The target was an HPF/RaiA family ribosome-associated protein from an unclassified Acidovorax.

Target sequence: MQIFFQSRHPEATAMRDTVDRRVRFVLRRLSAQVPRADIQLADVNGPRGGVDKRCRIELRTDGAGPVVVSSVARDWLTALDEALARAARHVLRVWRRANAARRPSRRLPETGP

Starting minibinder sequence: QPLEKLSEEEVRELYEILKEPGILSFFKLVASIYNWFSPGFLEFIKEFIENFKGTVSFEEFLKAYRENQ

All structures were computed rather than measured, so every effect on binding should be read as a prediction.

## Candidate 1

The model estimated that Glu13Asp, Gly22Asp and Tyr34Phe together left binding about unchanged. In the binder's first helix, the shorter Asp13 kept the salt bridge to target Arg28 but no longer packed against it. Binder loop residue 22 only grazed target Arg22, before and after. In another loop, Phe34 still lay against target Val26 but lacked the hydroxyl to hydrogen-bond to its backbone, suggesting that this bond was dispensable here. The starting design remained the template, the best design so far and the basis for further swaps.

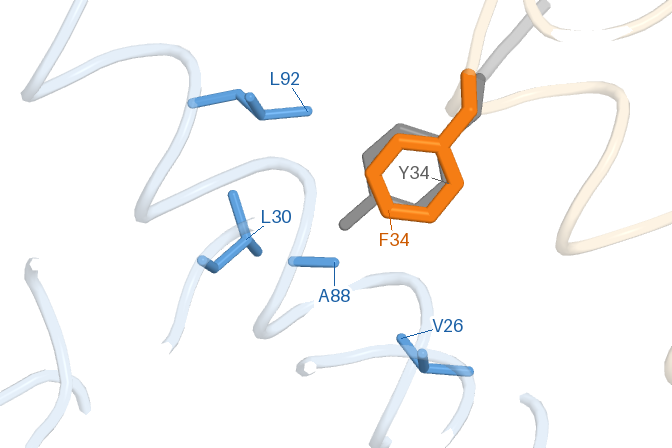
Tyr34Phe beside target Val26, Leu30, Ala88 and Leu92, with the old side chain gray, the new one orange and target residues blue. In every panel, a dashed line is a polar contact in that particular model; only those that persist from model to model count as bonds in the text.

## Candidate 2

The mutant carrying Glu4Asp, Glu9Pro and Phe37Trp had diminished predicted binding and was set aside. Shortening binder loop residue 4 cost its salt bridge to target Arg29, while proline in the first helix gave up both packing and a salt bridge with target Arg28. In a later loop, Phe37 had brushed target Phe25, and the larger tryptophan found no lasting contact. The lost charge pairs were a plausible cause, though no swap was tested alone.

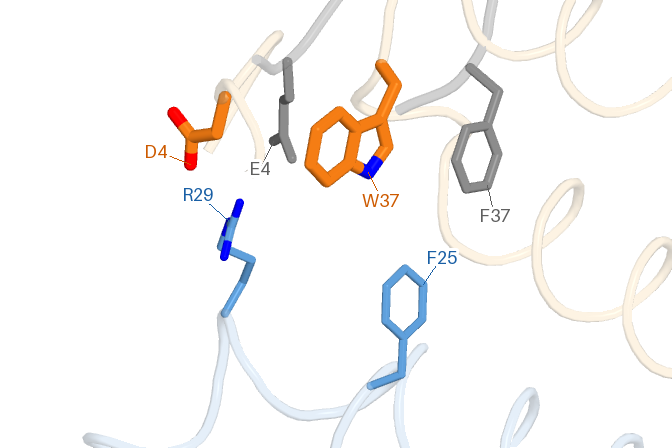
Glu4Asp and Phe37Trp with target Phe25 and Arg29.

## Candidate 3

With Lys5Glu, Glu20Tyr and Phe26Asp in place, predicted binding was far weaker than for the template, which was kept. In the binder's loops, Lys5 had made a backbone hydrogen bond to target Arg29, and Glu20 had formed salt bridges with target Arg21 and Arg22. Phe26, in the second helix, had nestled among target Arg22, Phe25, Val26 and Asp81. The variant could not be placed reliably, but trading that ring for a carboxylate near hydrophobic and acidic groups was probably costly, as was removing the charge at position 20.

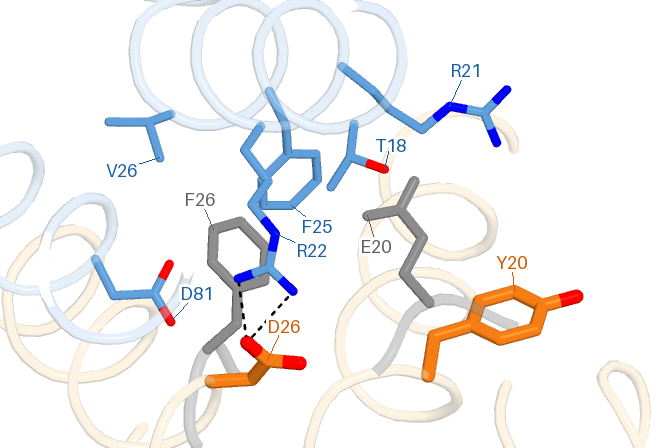
Phe26Asp and Glu20Tyr with target Thr18, Arg21, Arg22, Phe25, Val26 and Asp81.

## Candidate 4

Once Glu9Tyr, Glu13Lys and Ile33Gly were introduced, binding was expected to fall far below the template's, and the swaps were dropped. No dependable bound arrangement emerged. Both first-helix glutamates had paired with target Arg28, which lysine would tend to repel. Binder Ile33 had covered target Ala85, Ala88 and Arg89, whereas glycine offered no side chain and might have loosened the second helix. Any of these changes could have contributed.

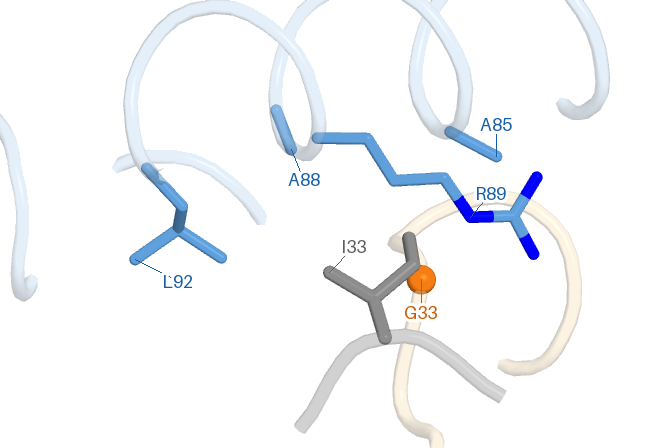
Ile33Gly, laid onto the template's pose, with target Ala85, Ala88, Arg89 and Leu92.

## Candidate 5

The model estimated that Leu6Tyr alone diminished binding. The binder's loop leucine had only skimmed target Arg29, and tyrosine made no steady contact, while binder Tyr34 gained packing against target Ala88. These small changes did not explain the decline. The template kept its leucine.

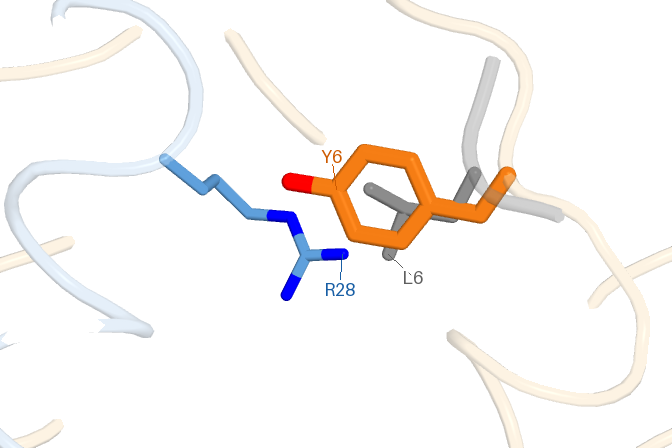
Leu6Tyr near target Arg28, with the old binder laid onto the new pose.

## Candidate 6

For the mutant combining Pro21Gly, Ile33Leu and Val56Glu, computed binding was greatly diminished, so the template stood. Binder loop residue Pro21 had lightly touched target Arg22, Ile33 had rested on target Ala85, Ala88 and Arg89, and binder loop residue Val56 had no regular partner. The variant's placement was too uncertain to reveal new contacts. Glycine might have made its loop too flexible, but that effect could not be separated from the altered branching at position 33 or the new charge at 56.

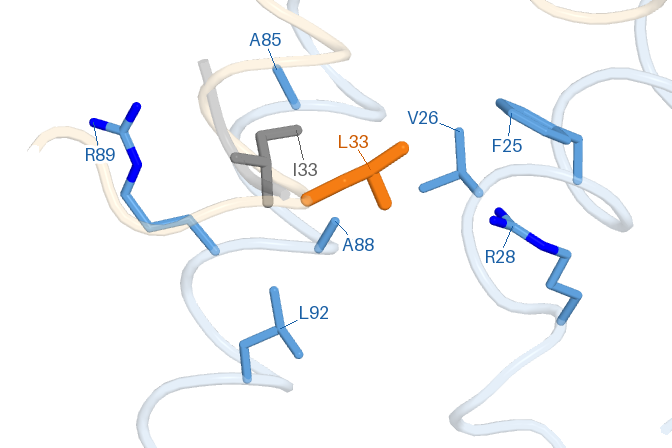
Ile33Leu with target residues including Val26, Ala85, Ala88 and Arg89.

## Candidate 7

With Glu9Met, Glu13Phe and Phe37Tyr in place, modelled binding was far weaker than for the template, and none was retained. The model found no convincing complex. Two first-helix salt bridges to target Arg28 were no longer possible, whereas binder Phe37 had been marginal to target Phe25. As in candidate 4, the result suggested that this arginine favored acidic partners, for which hydrophobic bulk was a poor substitute.

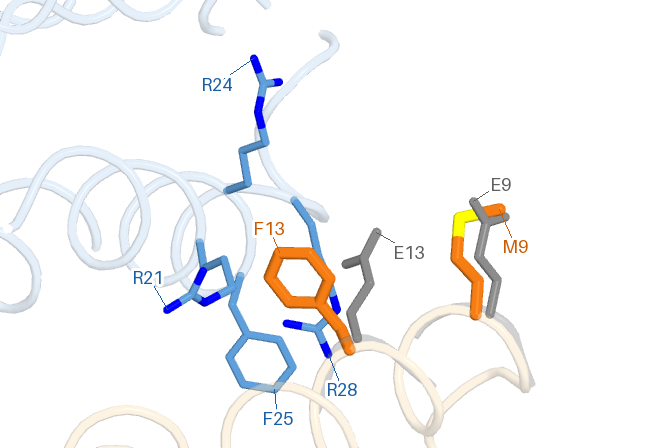
Glu13Phe and Glu9Met with target Arg21, Arg24, Phe25 and Arg28.

## Candidate 8

After the single swap Lys5Tyr, binding was expected to stay about level with the template. This binder loop position kept its backbone hydrogen bond to target Arg29. A main-chain contact can be largely indifferent to the side chain, which probably explained the tolerance. The template was unchanged.

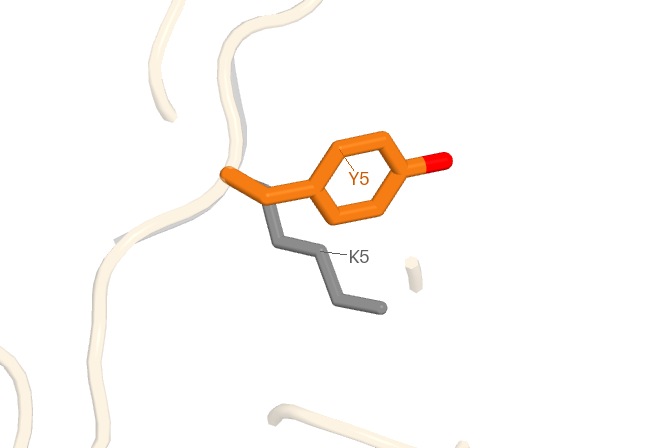
Lys5Tyr, with no target residue close enough to be drawn.

## Candidate 9

The model estimated that Leu29Ala boosted binding. In the binder's second helix, leucine had pressed against target Asp81 and Glu82, while alanine touched only Asp81. Nearby, binder Ser25 gained packing on target Thr78 and a hydrogen bond to target Asp81. Binder Glu13 also reached target Phe25, although binder Tyr34 lost its packing on target Val26. Removing a bulky hydrocarbon from an acidic patch apparently let the helix settle into better polar contacts. This candidate became the template.

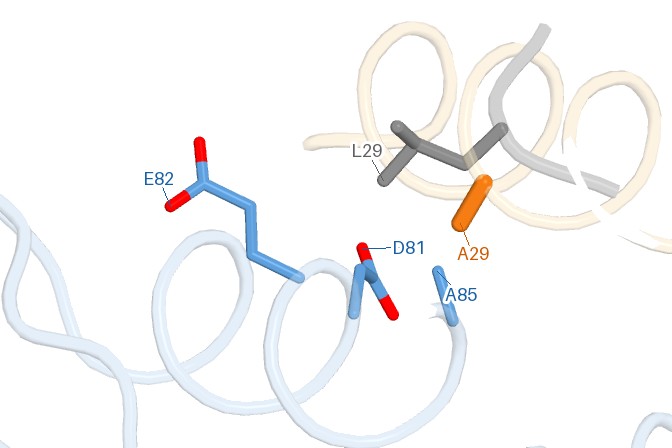
Leu29Ala with target Asp81, Glu82 and Ala85.

## Candidate 10

The mutant bearing Gly22Asn, Ile33Leu and Asn68Glu showed enhanced predicted binding and became the next template. Where glycine had scarcely met the target, binder loop residue Asn22 made a backbone hydrogen bond to target Arg22, hydrogen-bonded to target Asp75 and leaned on target Leu77. Leu33 reached target Arg89 as well as the Ala85 and Ala88 covered by isoleucine in the preceding template. Glu68, in the binder's fourth helix, had no steady contact, and binder Ala29 eased away from target Asp81.

The richer loop contacts offered a likely, though unisolated, explanation. Leucine at 33 had also appeared in candidate 6, so that setback probably reflected its companion swaps or its setting.

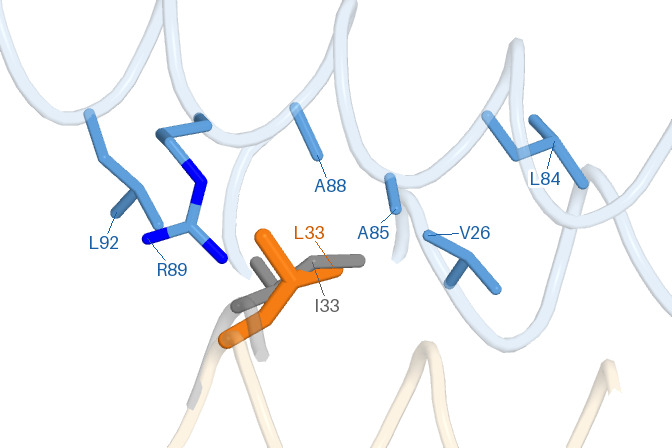
Ile33Leu with target Val26, Leu84, Ala85, Ala88, Arg89 and Leu92.

## Candidate 11

With Glu10Ile, Ile17Trp and Leu33Asp in place, predicted binding was far weaker than for the template, and the candidate was discarded. In the binder's first helix, Glu10 had formed a salt bridge with target Arg29, and Ile17 had fitted against target Arg21, Arg22 and Phe25. Without a trustworthy complex, the causes could only be inferred: a lost charge pair, crowding by tryptophan, or a carboxylate facing the methyl groups of target Ala85 and Ala88.

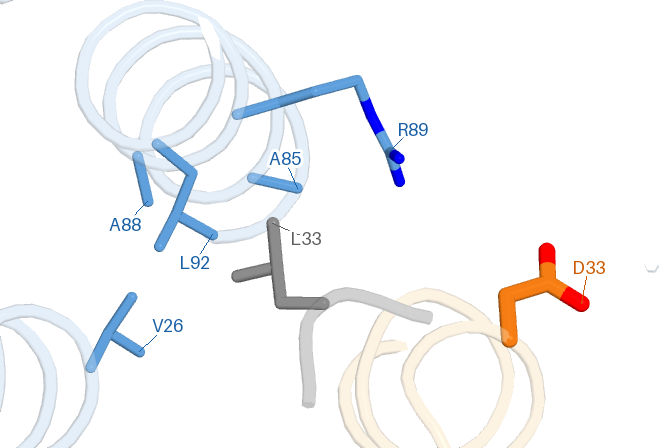
Leu33Asp, laid onto the template's pose, with target Val26, Ala85, Ala88, Arg89 and Leu92.

## Candidate 12

Once Ser25Thr, Ala29Met and Tyr34Pro were combined, binding was expected to decrease, so the template stayed. In the second helix, Thr25 kept serine's packing on target Thr78 and Asp81 but lost the hydrogen bond to Asp81, while Met29 reached target Val26 and Ala85. Binder Pro34 still touched target Leu92 but could not bond to the Val26 backbone. The binder's hold on target Arg29 also rearranged, losing the salt bridges from Glu4 and Glu10. The added packing seemingly failed to repay the lost polar contacts.

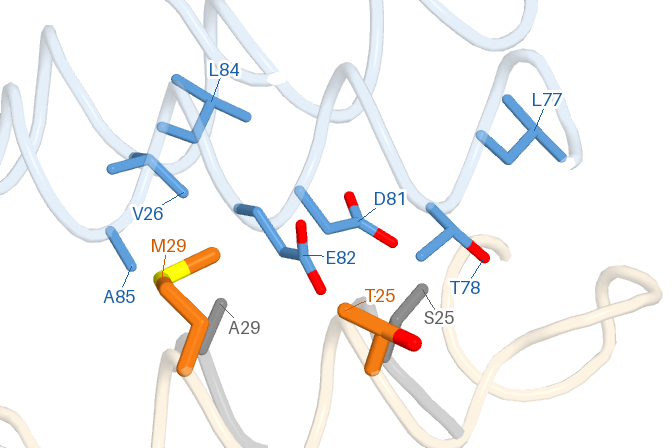
Ser25Thr and Ala29Met with target residues including Val26, Thr78, Asp81 and Ala85.

## Candidate 13

The model estimated that Asn22Gly, Leu33Arg and Tyr34Pro sharply diminished binding, and they were not adopted. Glycine surrendered the asparagine's hydrogen bonds and its packing on target Leu77, and binder Pro34 made no lasting contact. Binder Arg33 still lay against target Ala85 and Arg89 but brought its positive charge close to the latter, which lost its hydrogen bond with binder Ser32. Binder Val30 also left target Phe25. Repulsion probably compounded the losses in both loops.

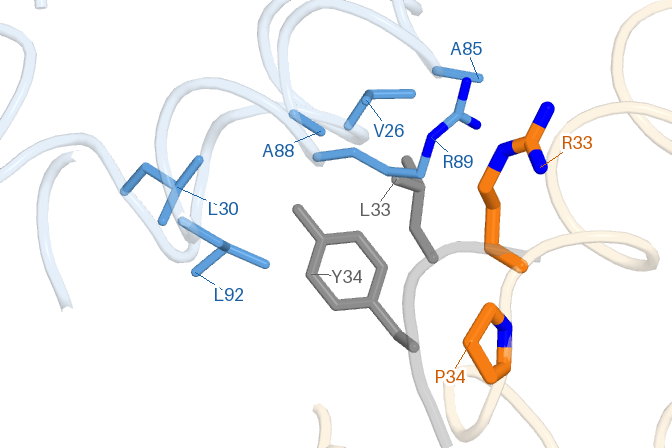
Leu33Arg and Tyr34Pro with target Val26, Leu30, Ala85, Ala88, Arg89 and Leu92.

## Candidate 14

In the mutant with Ser25Asp, Phe26Gln and Ala29Lys, all in the second helix, computed binding fell steeply, and the template was retained. No reliable binding geometry was found. Aspartate put a negative charge where serine had hydrogen-bonded to target Asp81, glutamine removed the ring lying on target Phe25 and Val26, and lysine added bulk where trimming had helped. The result echoed candidate 3, although neither isolated binder Phe26.

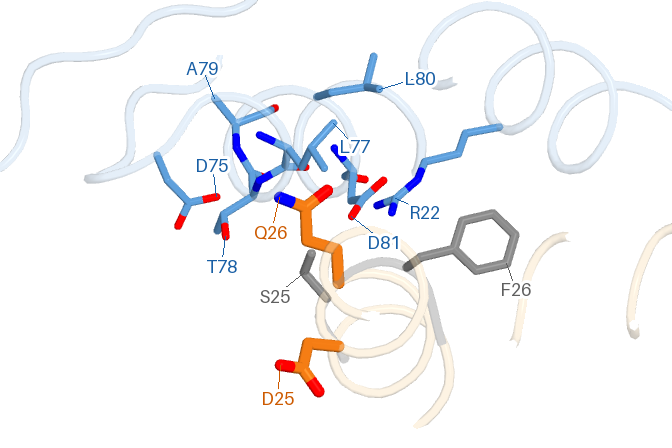
Phe26Gln and Ser25Asp, laid onto the template's pose, with target residues including Arg22, Leu77, Thr78 and Asp81.

## Candidate 15

With only Leu33Ser in place, predicted binding was weaker than for the template. Leucine had packed on target Ala85, Ala88 and Arg89, which the small, polar serine hardly reached. Binder Ala29 gained packing on target Asp81 and Ala85, evidently too little to compensate. This single swap gave the clearest evidence that position 33 benefited from a sizeable hydrophobic side chain, and leucine stayed.

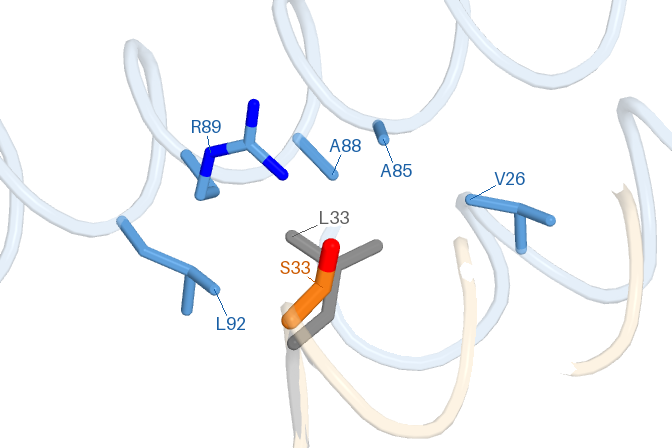
Leu33Ser with target Val26, Ala85, Ala88, Arg89 and Leu92.

## Candidate 16

Once Asn22Gly, Tyr34Leu and Phe41Leu were made, binding was expected to drop far below the template's, and the swaps were abandoned. Glycine again forfeited the asparagine's contacts. Binder Leu34 lost tyrosine's hydrogen bond to target Val26 and its packing on target Leu92, and merely grazed target Phe25, as did Leu41 in the third helix. The binder shifted, and its Ser25 parted from target Thr78 and Asp81. Weakening two loop anchors could have allowed this movement, though Phe41, which had no steady target contact, might also have supported the binder's fold.

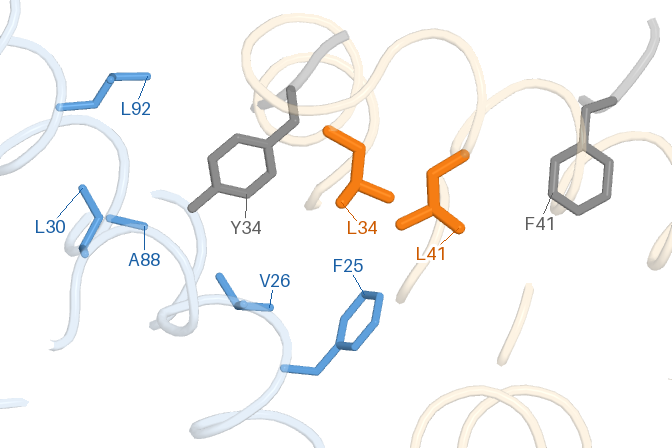
Tyr34Leu and Phe41Leu with target Phe25, Val26, Leu30, Ala88 and Leu92.

## Candidate 17

The model estimated that Leu3Pro, Glu9Asp and Leu42Lys boosted binding, and all three entered the template. These positions, in the binder's opening loop, first helix and third helix, made no steady target contact immediately before or after the swaps. Elsewhere, binder Lys5 lost its backbone bond to target Arg29, and binder Ile17 and Glu20 lost packing on target Arg22 and Thr18, respectively. The contacts did not explain the gain, which might have arisen within the binder itself.

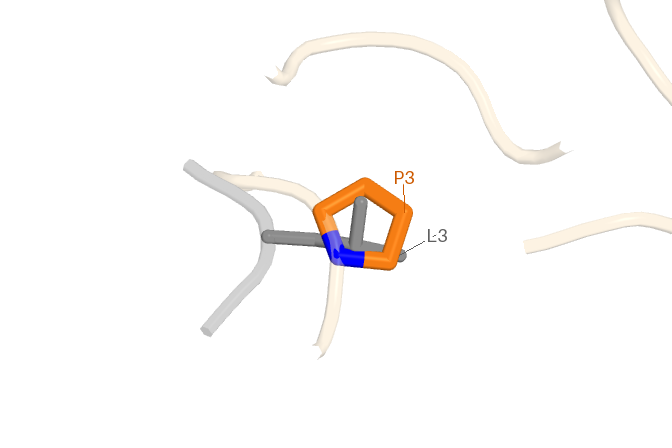
Leu3Pro, with no target residue near enough to be shown.

## Candidate 18

The mutant carrying Ile17Glu, Glu20Gln and Tyr34Met had greatly diminished predicted binding and was not kept. Binder Glu17 took over the salt bridges to target Arg21 and Arg22 that neutral Gln20 gave up, but lost isoleucine's packing on target Phe25. Binder Met34 retained neither the hydrogen bond to target Val26 nor the packing on target Arg29. Binder Pro21 and Asn22 also lost their backbone bonds to target Arg22. Relocating the charge apparently could not make up for the lost packing and loop contacts.

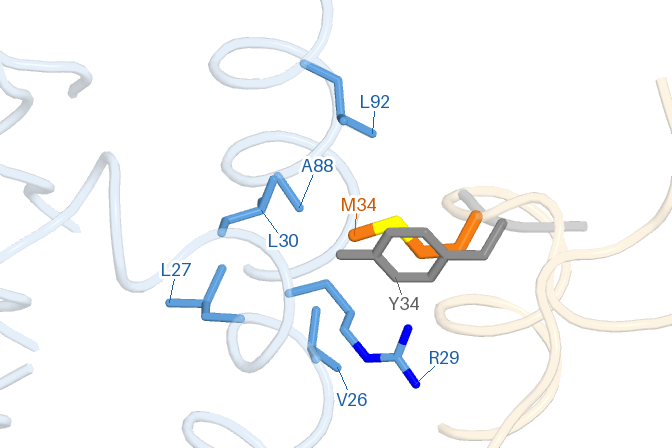
Tyr34Met with target Val26, Leu27, Arg29, Leu30, Ala88 and Leu92.

## The resulting design

Candidate 17 was the best overall, with far stronger predicted binding than the starting design and a confidently modelled interface. It carried Leu3Pro, Glu9Asp, Gly22Asn, Leu29Ala, Ile33Leu, Leu42Lys and Asn68Glu.

Final sequence: QPPEKLSEDEVRELYEILKEPNILSFFKAVASLYNWFSPGFKEFIKEFIENFKGTVSFEEFLKAYREEQ

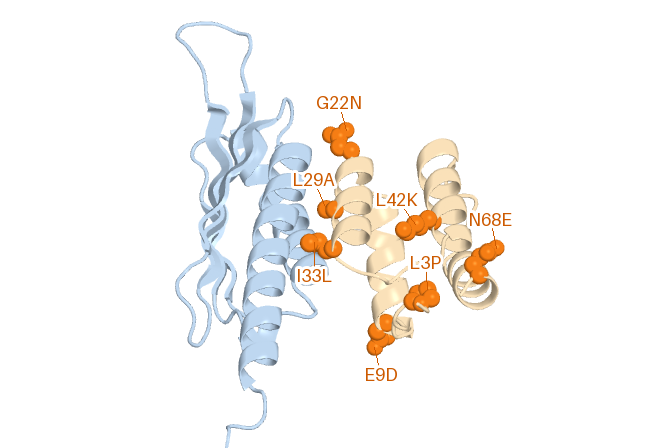
The whole final complex, with the target pale blue, the binder pale orange and side chains that differ from the start as orange spheres.

## What the predictions favored

The predictions favored a hydrophobic center bordered by acidic side chains. Binder Leu14, Ile17, Phe26, Val30 and Trp36 gathered around target Phe25, although positions 14, 30 and 36 were never varied. Binder Glu4, Glu10 and Glu13 paired with the target's Arg28 and Arg29 patch, and binder Glu20 with target Arg21 and Arg22. Aspartate appeared acceptable at position 13.

Along the binder's second helix, the preferred pattern was serine at 25 to hydrogen-bond with target Asp81, a small residue at 29, and a sizeable aliphatic one at 33 against target Ala85 and Ala88. Binder Ser32 added a hydrogen bond to target Arg89. In the binder's loops, the models favored asparagine at 22 and an aromatic ring at 34.

The changes to avoid were stripping acids from beside the target's arginines, placing like charges near target Asp81 or Arg89, removing the rings at binder positions 26 and 34, and making position 33 small or charged. Among these preferences, only those at 29 and 33 were supported by single swaps; the rest were inferred from modelled contacts and combined changes.